Engineer: The target is a polyketide cyclase from Actinomycetes: MGDYEHSTTVAADPDELFDYLSDVHNLPDYFAAMREAEPTGKPSHGGEEVHVVADVEGARREGEAWIDTDKDTRTLSWGSEGPNGYGGALEVGGSAGEATVTVKLHTERADGPGIRAGLEQTLAEIKTAVEGSSTS

The starting nanobody, numbered sequentially, is: QVQLVESGGGLVQSGDSLRLSCTASGRIEDFDSVGWYRQAPGKRRELVADILSSGRTKYADSVKGRFTISRDNTKDTVYLQMNSLKPEDTAVYYCNALAIFLFLDYWGKGTQVTVSS

In silico complex, binder last:
């Protein structure tokens, strides 16, 4: 069974937080090791294809993902372009000044502890990026 | 920048064995999983066997007990031992390496396995 979910609170307005997180150019702010993210201009999976560049121990690595946003539910979904059954979603809820970010991931191709650690890190990076930028 | 190169395919008889190899140009340990897919003519590509970073293995029901996946991190190579081959195993076999939080999804070019009756 490959369903994973983690949540955190973020000192932000939910709508503003979602606008920040759903802007493709901001993905590198909270996905570890990601250096660049740019739309390719192609539709994919109901959303759009995004070109991603990661820096892993000094080696540049590139790939494509799809990303779809639903502003009504404050949901950002993503996955790989290939047939490997990998996909995730980010949902923003809560109230003004105390948003809740929940990340869900489905995969049959990873170990549980590693996925949980990655989700925890992603949520921590989101909190740091948003709460750090609100300090002067 | 990581290339995956499959080898070991060929034409064999029903009941024979083959061993496929997938060698990476980078560290196989950096991926969450490395696995084997296959695609028969007119069919969708399907996952056959997978080995996770922990060493845990998974198999499609159609190959359980006949196929074994293994990994040698010192050679950055993943193997698929295929025993008791059947004509239904005829397909192009592809190596795939996946790193989930890095959005890395690498594919080899495939190696043909043909099993005649």
């Amino acid at each position: 069974m490959g369903d994973y979910e983690h949540s955190t609170t973020v000192a932000a307005d939910p709508d503003e937080l979602f606008d920040y997180l759903s802007d493709v150019h901001n993905l590198p702010d909270y996905f570890a090791a990601m250096r660049e993210a740019e739309p390719t201009g192609k539709p994919s999976h109901g959303g759009e294809e995004v070109h991603v560049v990661a820096d892993v121990e000094g080696a540049r690595r590139e790939g494509e993902a799809w990303i779809d946003t639903d502003k009504d539910t404050r949901t950002l979904s993503w996955g790989s372009e290939g047939p490997n059954g990998y996909g995730g979603a980010l949902e923003v809820g809560g109230s003004a000044g105390e948003a809740t970010v929940t990340v869900k991931l489905h995969t049959e191709r990873a170990d549980g502890p590693g996925i949980r650690a990655g989700l925890e890190q992603t949520l921590a990076e989101i909190k740091t990026a948003v709460e750090g930028s609100s300090t002067s | 920048q990581v290339q995956l190169v499959e080898s070991g395919g060929g034409l064999v008889q029903s009941g024979d064995s083959l061993r496929l190899s997938c060698t990476a140009s980078g560290r196989i340990e950096d991926f969450d999983s490395v696995g084997w897919y296959r695609q028969a003519p007119g069919k969708r590509r399907e996952l056959v066997a997978d080995i996770l970073s922990s060493g845990r293995t998974k198999y499609a029901d159609s190959v359980k007990g006949r196929f074994t996946i293994s990994r040698d991190n010192t050679k950055d190579t993943v193997y698929l031992q295929m025993n008791s081959l059947k004509p239904e195993d005829t397909a192009v076999y592809y190596c795939n390496a996946l790193a989930i939080f890095l959005f890395l999804d690498y594919w080899g070019k495939g190696t043909q396995v043909t099993v005649s009756s």

Analyst: Every structure and outcome here comes from prediction, with no binding measured.

Engineer: Is a mutant with D32N in CDR1 and I100V in CDR3 predicted to bind better or worse than the starting design?

Analyst: Far worse, with no reliable pose. The binder's D32 only grazes target R109 and A110, while I100 hydrogen-bonds to target Y86 through its backbone and rests against Y86, L105 and T107. This pair can't separate the two changes.

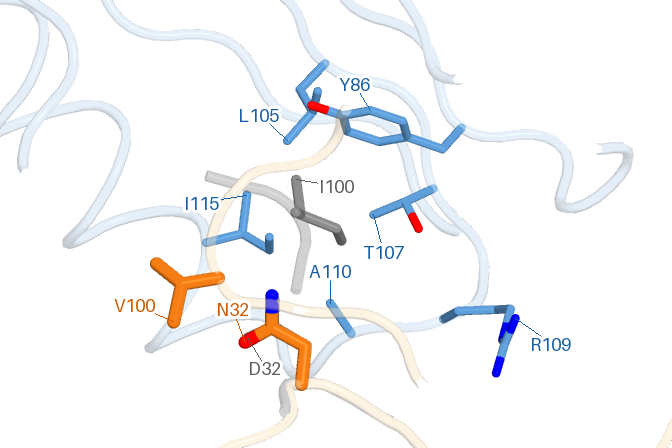
I100V and D32N laid onto the earlier pose near target Y86 and R109, with old side chains gray, new ones orange and target residues blue. The close-ups each come from a single predicted structure, whose polar contacts are dashed; some don't hold up in repeat predictions, and the text doesn't count them.

Engineer: Does R56E in CDR2 with L98R in CDR3 raise predicted binding?

Analyst: No, it lowers it sharply, and the placement becomes uncertain. R56 hardly reaches target D111, while L98 lies against target N84 and R109. Each change puts like charges near each other, so either could be responsible.

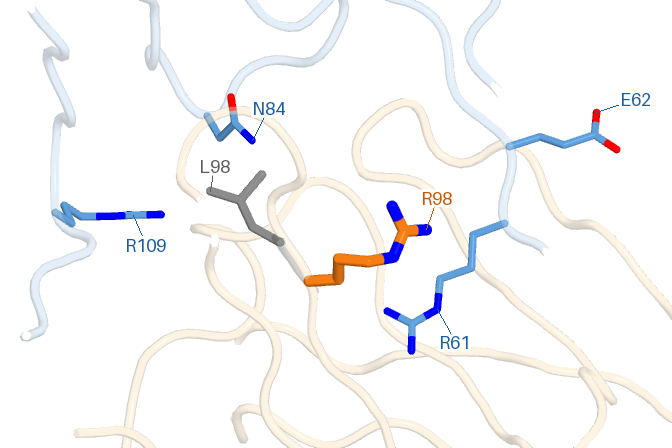
L98R with target R61, E62, N84 and R109.

Engineer: How does N96R in CDR3 affect computed affinity?

Analyst: It goes down. N96 hydrogen-bonds to target R109, and a long, positive side chain probably crowds and repels that arginine. The mutant has no dependable pose to confirm this.

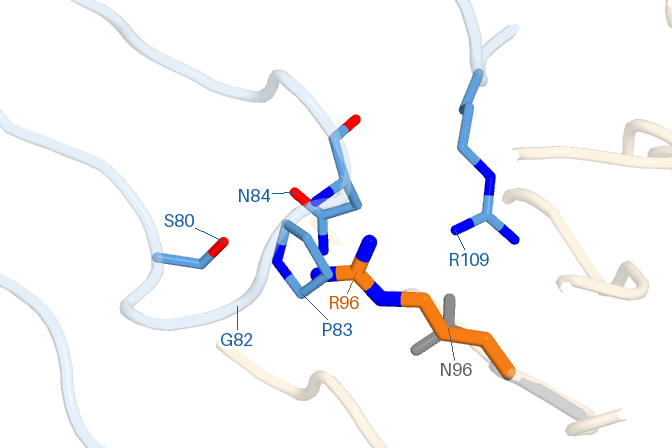
N96R laid onto the earlier pose near target N84 and R109.

Engineer: Does G35K in CDR1 tend to improve or spoil modelled binding?

Analyst: It tends to spoil it, leaving the pose unresolved. G35 sits just within reach of target R109, and having no side chain may be what leaves that arginine room.

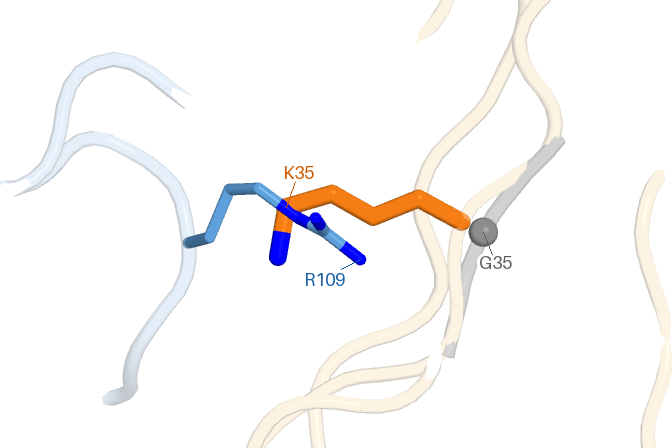
G35K laid onto the earlier pose beside target R109.

Engineer: S33D in CDR1: keep or toss?

Analyst: Either, as predicted binding is about the same, so the starting design remains the current lead. S33 hydrogen-bonds to the side chain and backbone of target R109. D33 instead forms a salt bridge with target R61 in a different pose, so it says little about the original site.

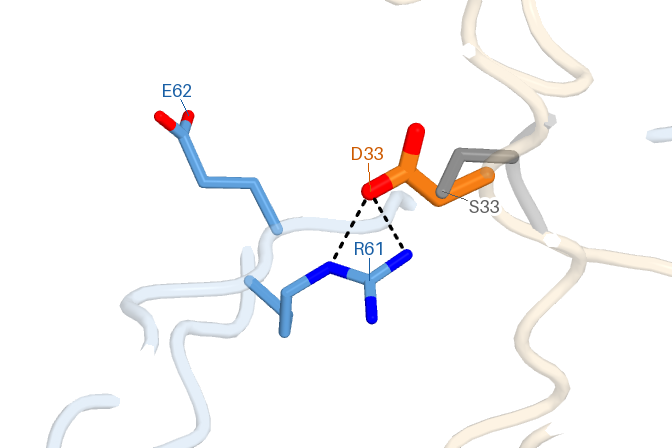
S33D near target R61 and E62, with the old binder laid onto the new pose.

Engineer: Would S33T be expected to bind better or worse?

Analyst: Worse, with no clear placement. Threonine retains the hydroxyl that serine offers target R109, so the old contacts don't explain the drop. Its branched shape may fit poorly.

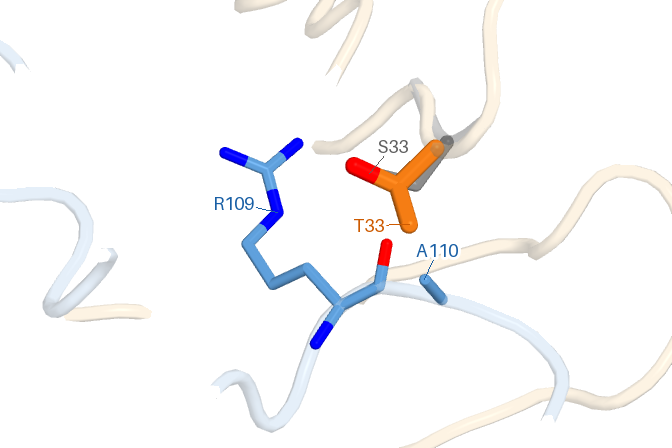
S33T laid onto the earlier pose near target R109 and A110.

Engineer: Does K58E in CDR2 raise predicted binding?

Analyst: No, it lowers it. K58 forms a salt bridge with target E108 and hydrogen-bonds to its backbone. Glutamate would turn attraction into repulsion, though the mutant's pose is too uncertain to show that.

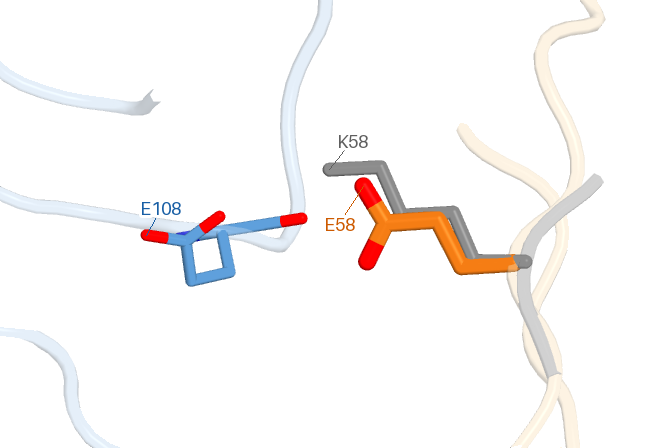
K58E laid onto the earlier pose beside target E108.

Engineer: What do D32P and I100T together do to computed affinity?

Analyst: It falls steeply, and no trustworthy pose emerges. Proline could distort CDR1 near target R109, while threonine brings a polar group to the largely nonpolar patch around target Y86 and L105. Either might do the damage.

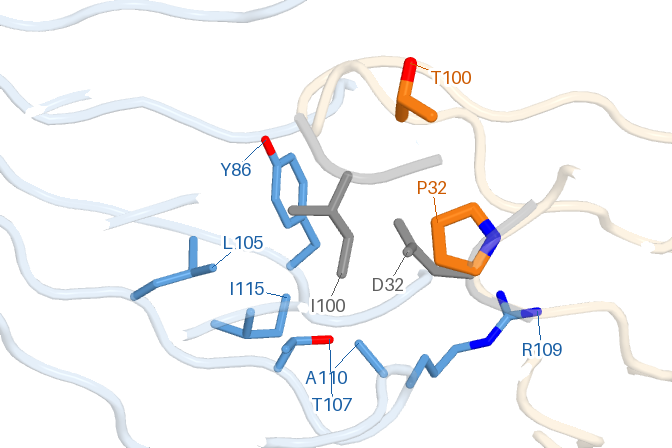
I100T and D32P laid onto the earlier pose near target Y86, L105 and R109.

Engineer: Does L102A in CDR3 help or hurt modelled binding?

Analyst: It helps, and this mutant becomes the current lead. L102 presses against target A33 and V56, whereas alanine only brushes those two, V52 and A54. Binder D30 gains contact with target E57, and binder F101 loses target L105. The smaller residue may let the loop settle more comfortably.

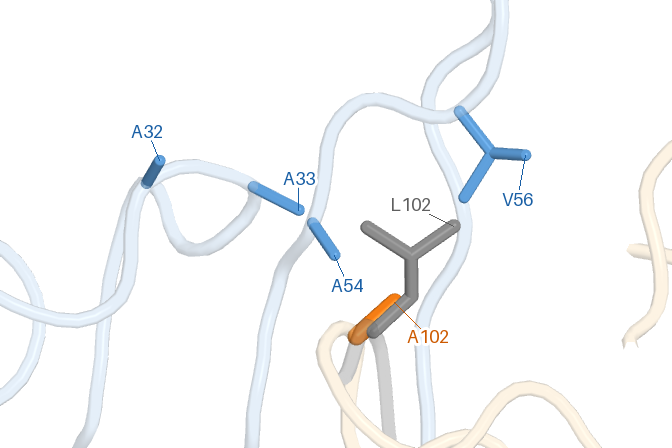
L102A with target A32, A33, A54 and V56.

Engineer: L104R in CDR3: keep or toss?

Analyst: Either, since predicted binding hardly moves, and the current lead stays. L104 lies against target R61 and E62. R104 meets target I115 in a different pose, so the tie doesn't show that arginine suits the original spot.

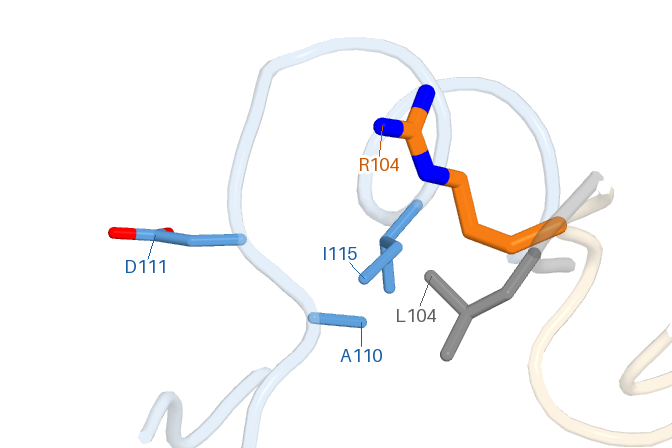
L104R near target A110, D111 and I115, with the old binder laid onto the new pose.

Engineer: Is D50E in CDR2 predicted to bind better or worse than the current lead?

Analyst: Far worse, without a reliable pose. D50 sits against target R109 and forms a salt bridge with it. Glutamate has the same charge but is one carbon longer, which suggests that exact reach matters here.

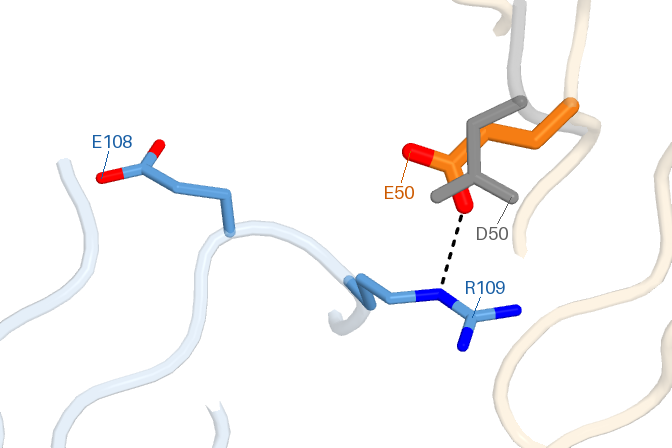
D50E with target E108 and R109.

Engineer: Does I100V alone raise predicted binding?

Analyst: No, it is flat, and the change isn't carried forward. Valine keeps the backbone hydrogen bond to target Y86 and the contacts with Y86, L105 and I115, but loses T107. That casts suspicion on D32N in the earlier pair, although that mutant lacked L102A.

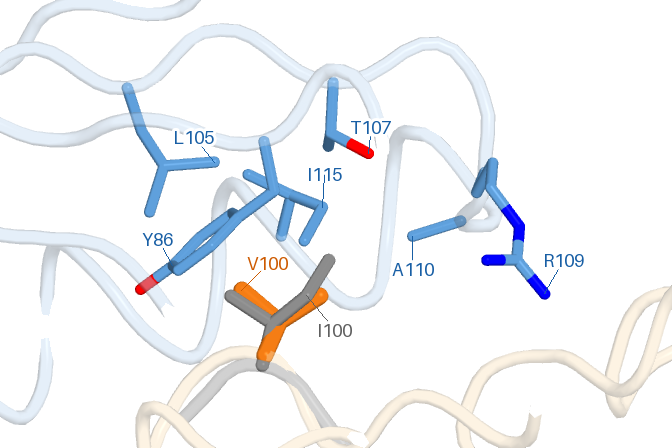
I100V with target Y86, L105, T107 and I115.

Engineer: How does S33P affect computed affinity?

Analyst: It goes up, giving a new current lead. Proline gives up serine's hydrogen bonds to target R109 but still nestles against it. Binder D50 and R56 gain hydrogen bonds to the backbones of target A110 and D111 respectively, while binder N96 loses its backbone bond to R109. Given the threonine result, shape and loop conformation may matter more here than a hydroxyl.

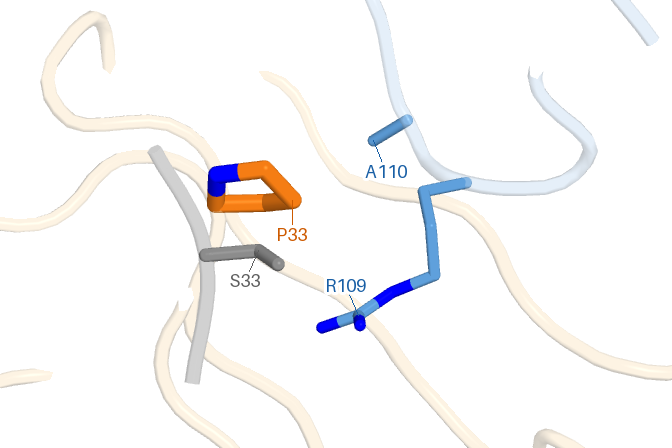
S33P with target R109 and A110.

Engineer: Does F101M in CDR3 tend to improve or spoil modelled binding?

Analyst: It seems to do neither, so the current lead stands. F101 contacts target I115, G118 and L119, and methionine keeps the latter two. A flexible nonpolar chain apparently serves this helix about as well as a ring.

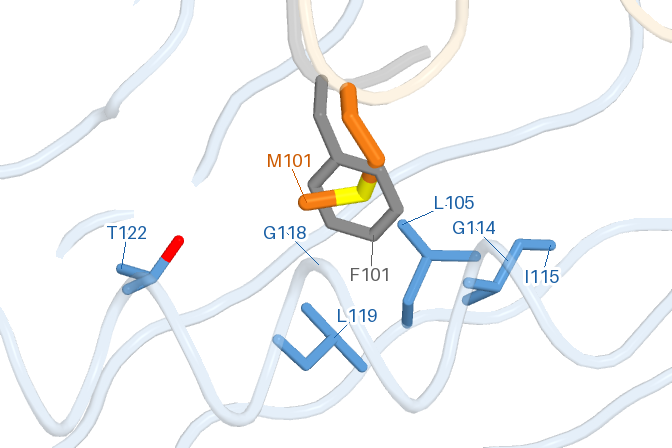
F101M with target I115, G118 and L119.

Engineer: F101M together with D105S, also in CDR3: keep or toss?

Analyst: Keep both, as predicted binding improves and this becomes the current lead. M101 trades target I115 for W78. D105 hydrogen-bonds to target S80 and N84, and serine retains only the N84 bond. Binder W107 gains a hydrogen bond to N84, and binder A99 reaches target V56. Since F101M alone is neutral, the gain probably comes from D105S or the combination.

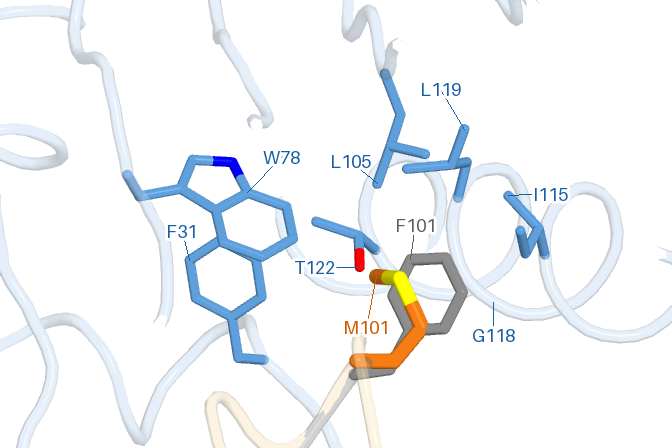
F101M with target W78, I115, G118 and L119.

Engineer: Would G35D with L98F be expected to bind better or worse?

Analyst: Far worse, and the placement is uncertain. G35 borders target R109, and L98 fits among target N84, Y86 and R109. Both changes add bulk around that arginine, so crowding is plausible despite aspartate's complementary charge, but neither can be singled out.

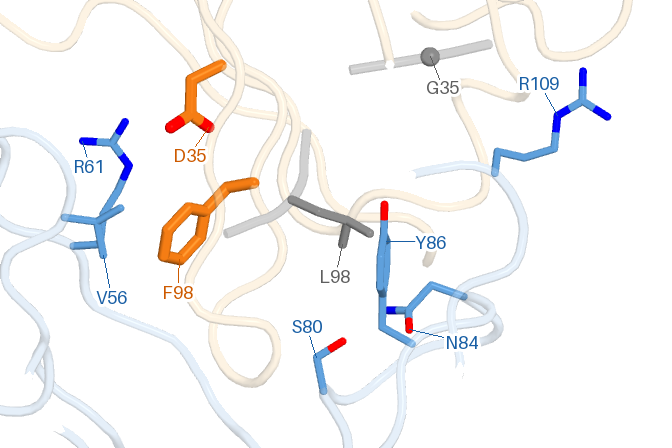
L98F and G35D with target N84, Y86 and R109.

Engineer: Does N96I raise predicted binding?

Analyst: No, it lowers it greatly. Isoleucine can't make asparagine's hydrogen bond to target R109 and only skims target P83 and N84. The binder's Y37 and L47 also lose contact with R109. With arginine unfavorable too, this position seems to need a compact hydrogen-bond acceptor.

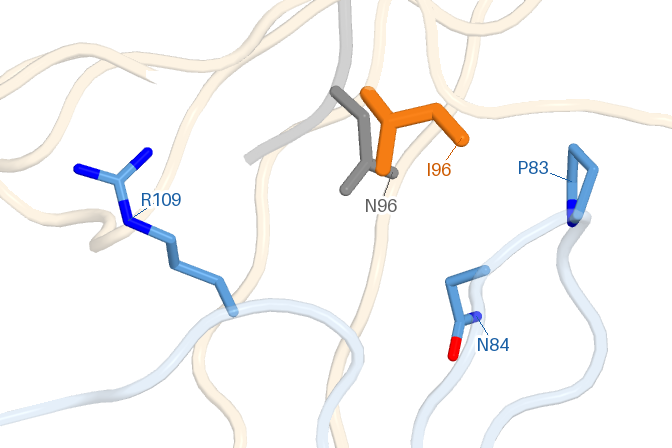
N96I with target P83, N84 and R109.

Engineer: Which design comes out best overall?

Analyst: The one carrying S33P, F101M, L102A and D105S, with a confidently modelled interface and far better predicted binding than the start: QVQLVESGGGLVQSGDSLRLSCTASGRIEDFDPVGWYRQAPGKRRELVADILSSGRTKYADSVKGRFTISRDNTKDTVYLQMNSLKPEDTAVYYCNALAIMAFLSYWGKGTQVTVSS

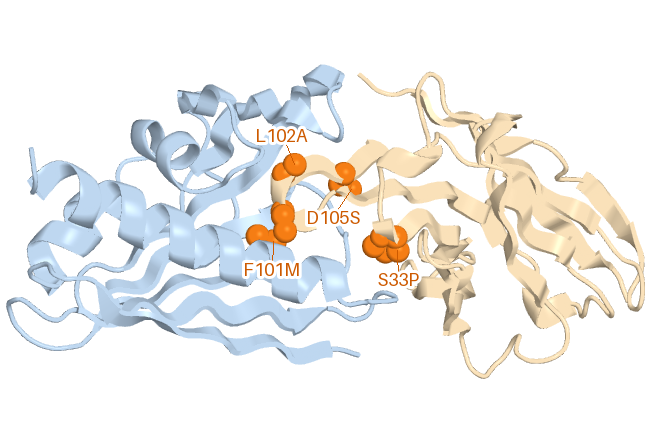
The whole final complex, with the target pale blue, the binder pale orange and side chains that differ from the start as orange spheres.

Engineer: What does this target want from a binder?

Analyst: The predictions favor a close fit around target R109. The binder supplies a short acid at D50, a hydrogen-bond partner at N96, and contacts from P33, Y37, L47 and L98, with glycine left at 35. Nearby, they favor keeping K58 positive beside target E108.

They also favor a largely nonpolar CDR3. Binder I100 meets target W78 and Y86, and M101 meets target W78, G118 and L119, with valine tolerated at 100 and phenylalanine at 101. Binder F103, never varied, sits among target F31, M34, V52, A65 and W78. Alanine is preferred to leucine at 102, and serine at 105, alongside M101, suits target N84.

They argue against extra bulk or positive charge around target R109, lengthening binder D50, making 96 nonpolar and reversing the charge at 58. Binder D32 is probably best left alone, though that evidence comes only from paired changes.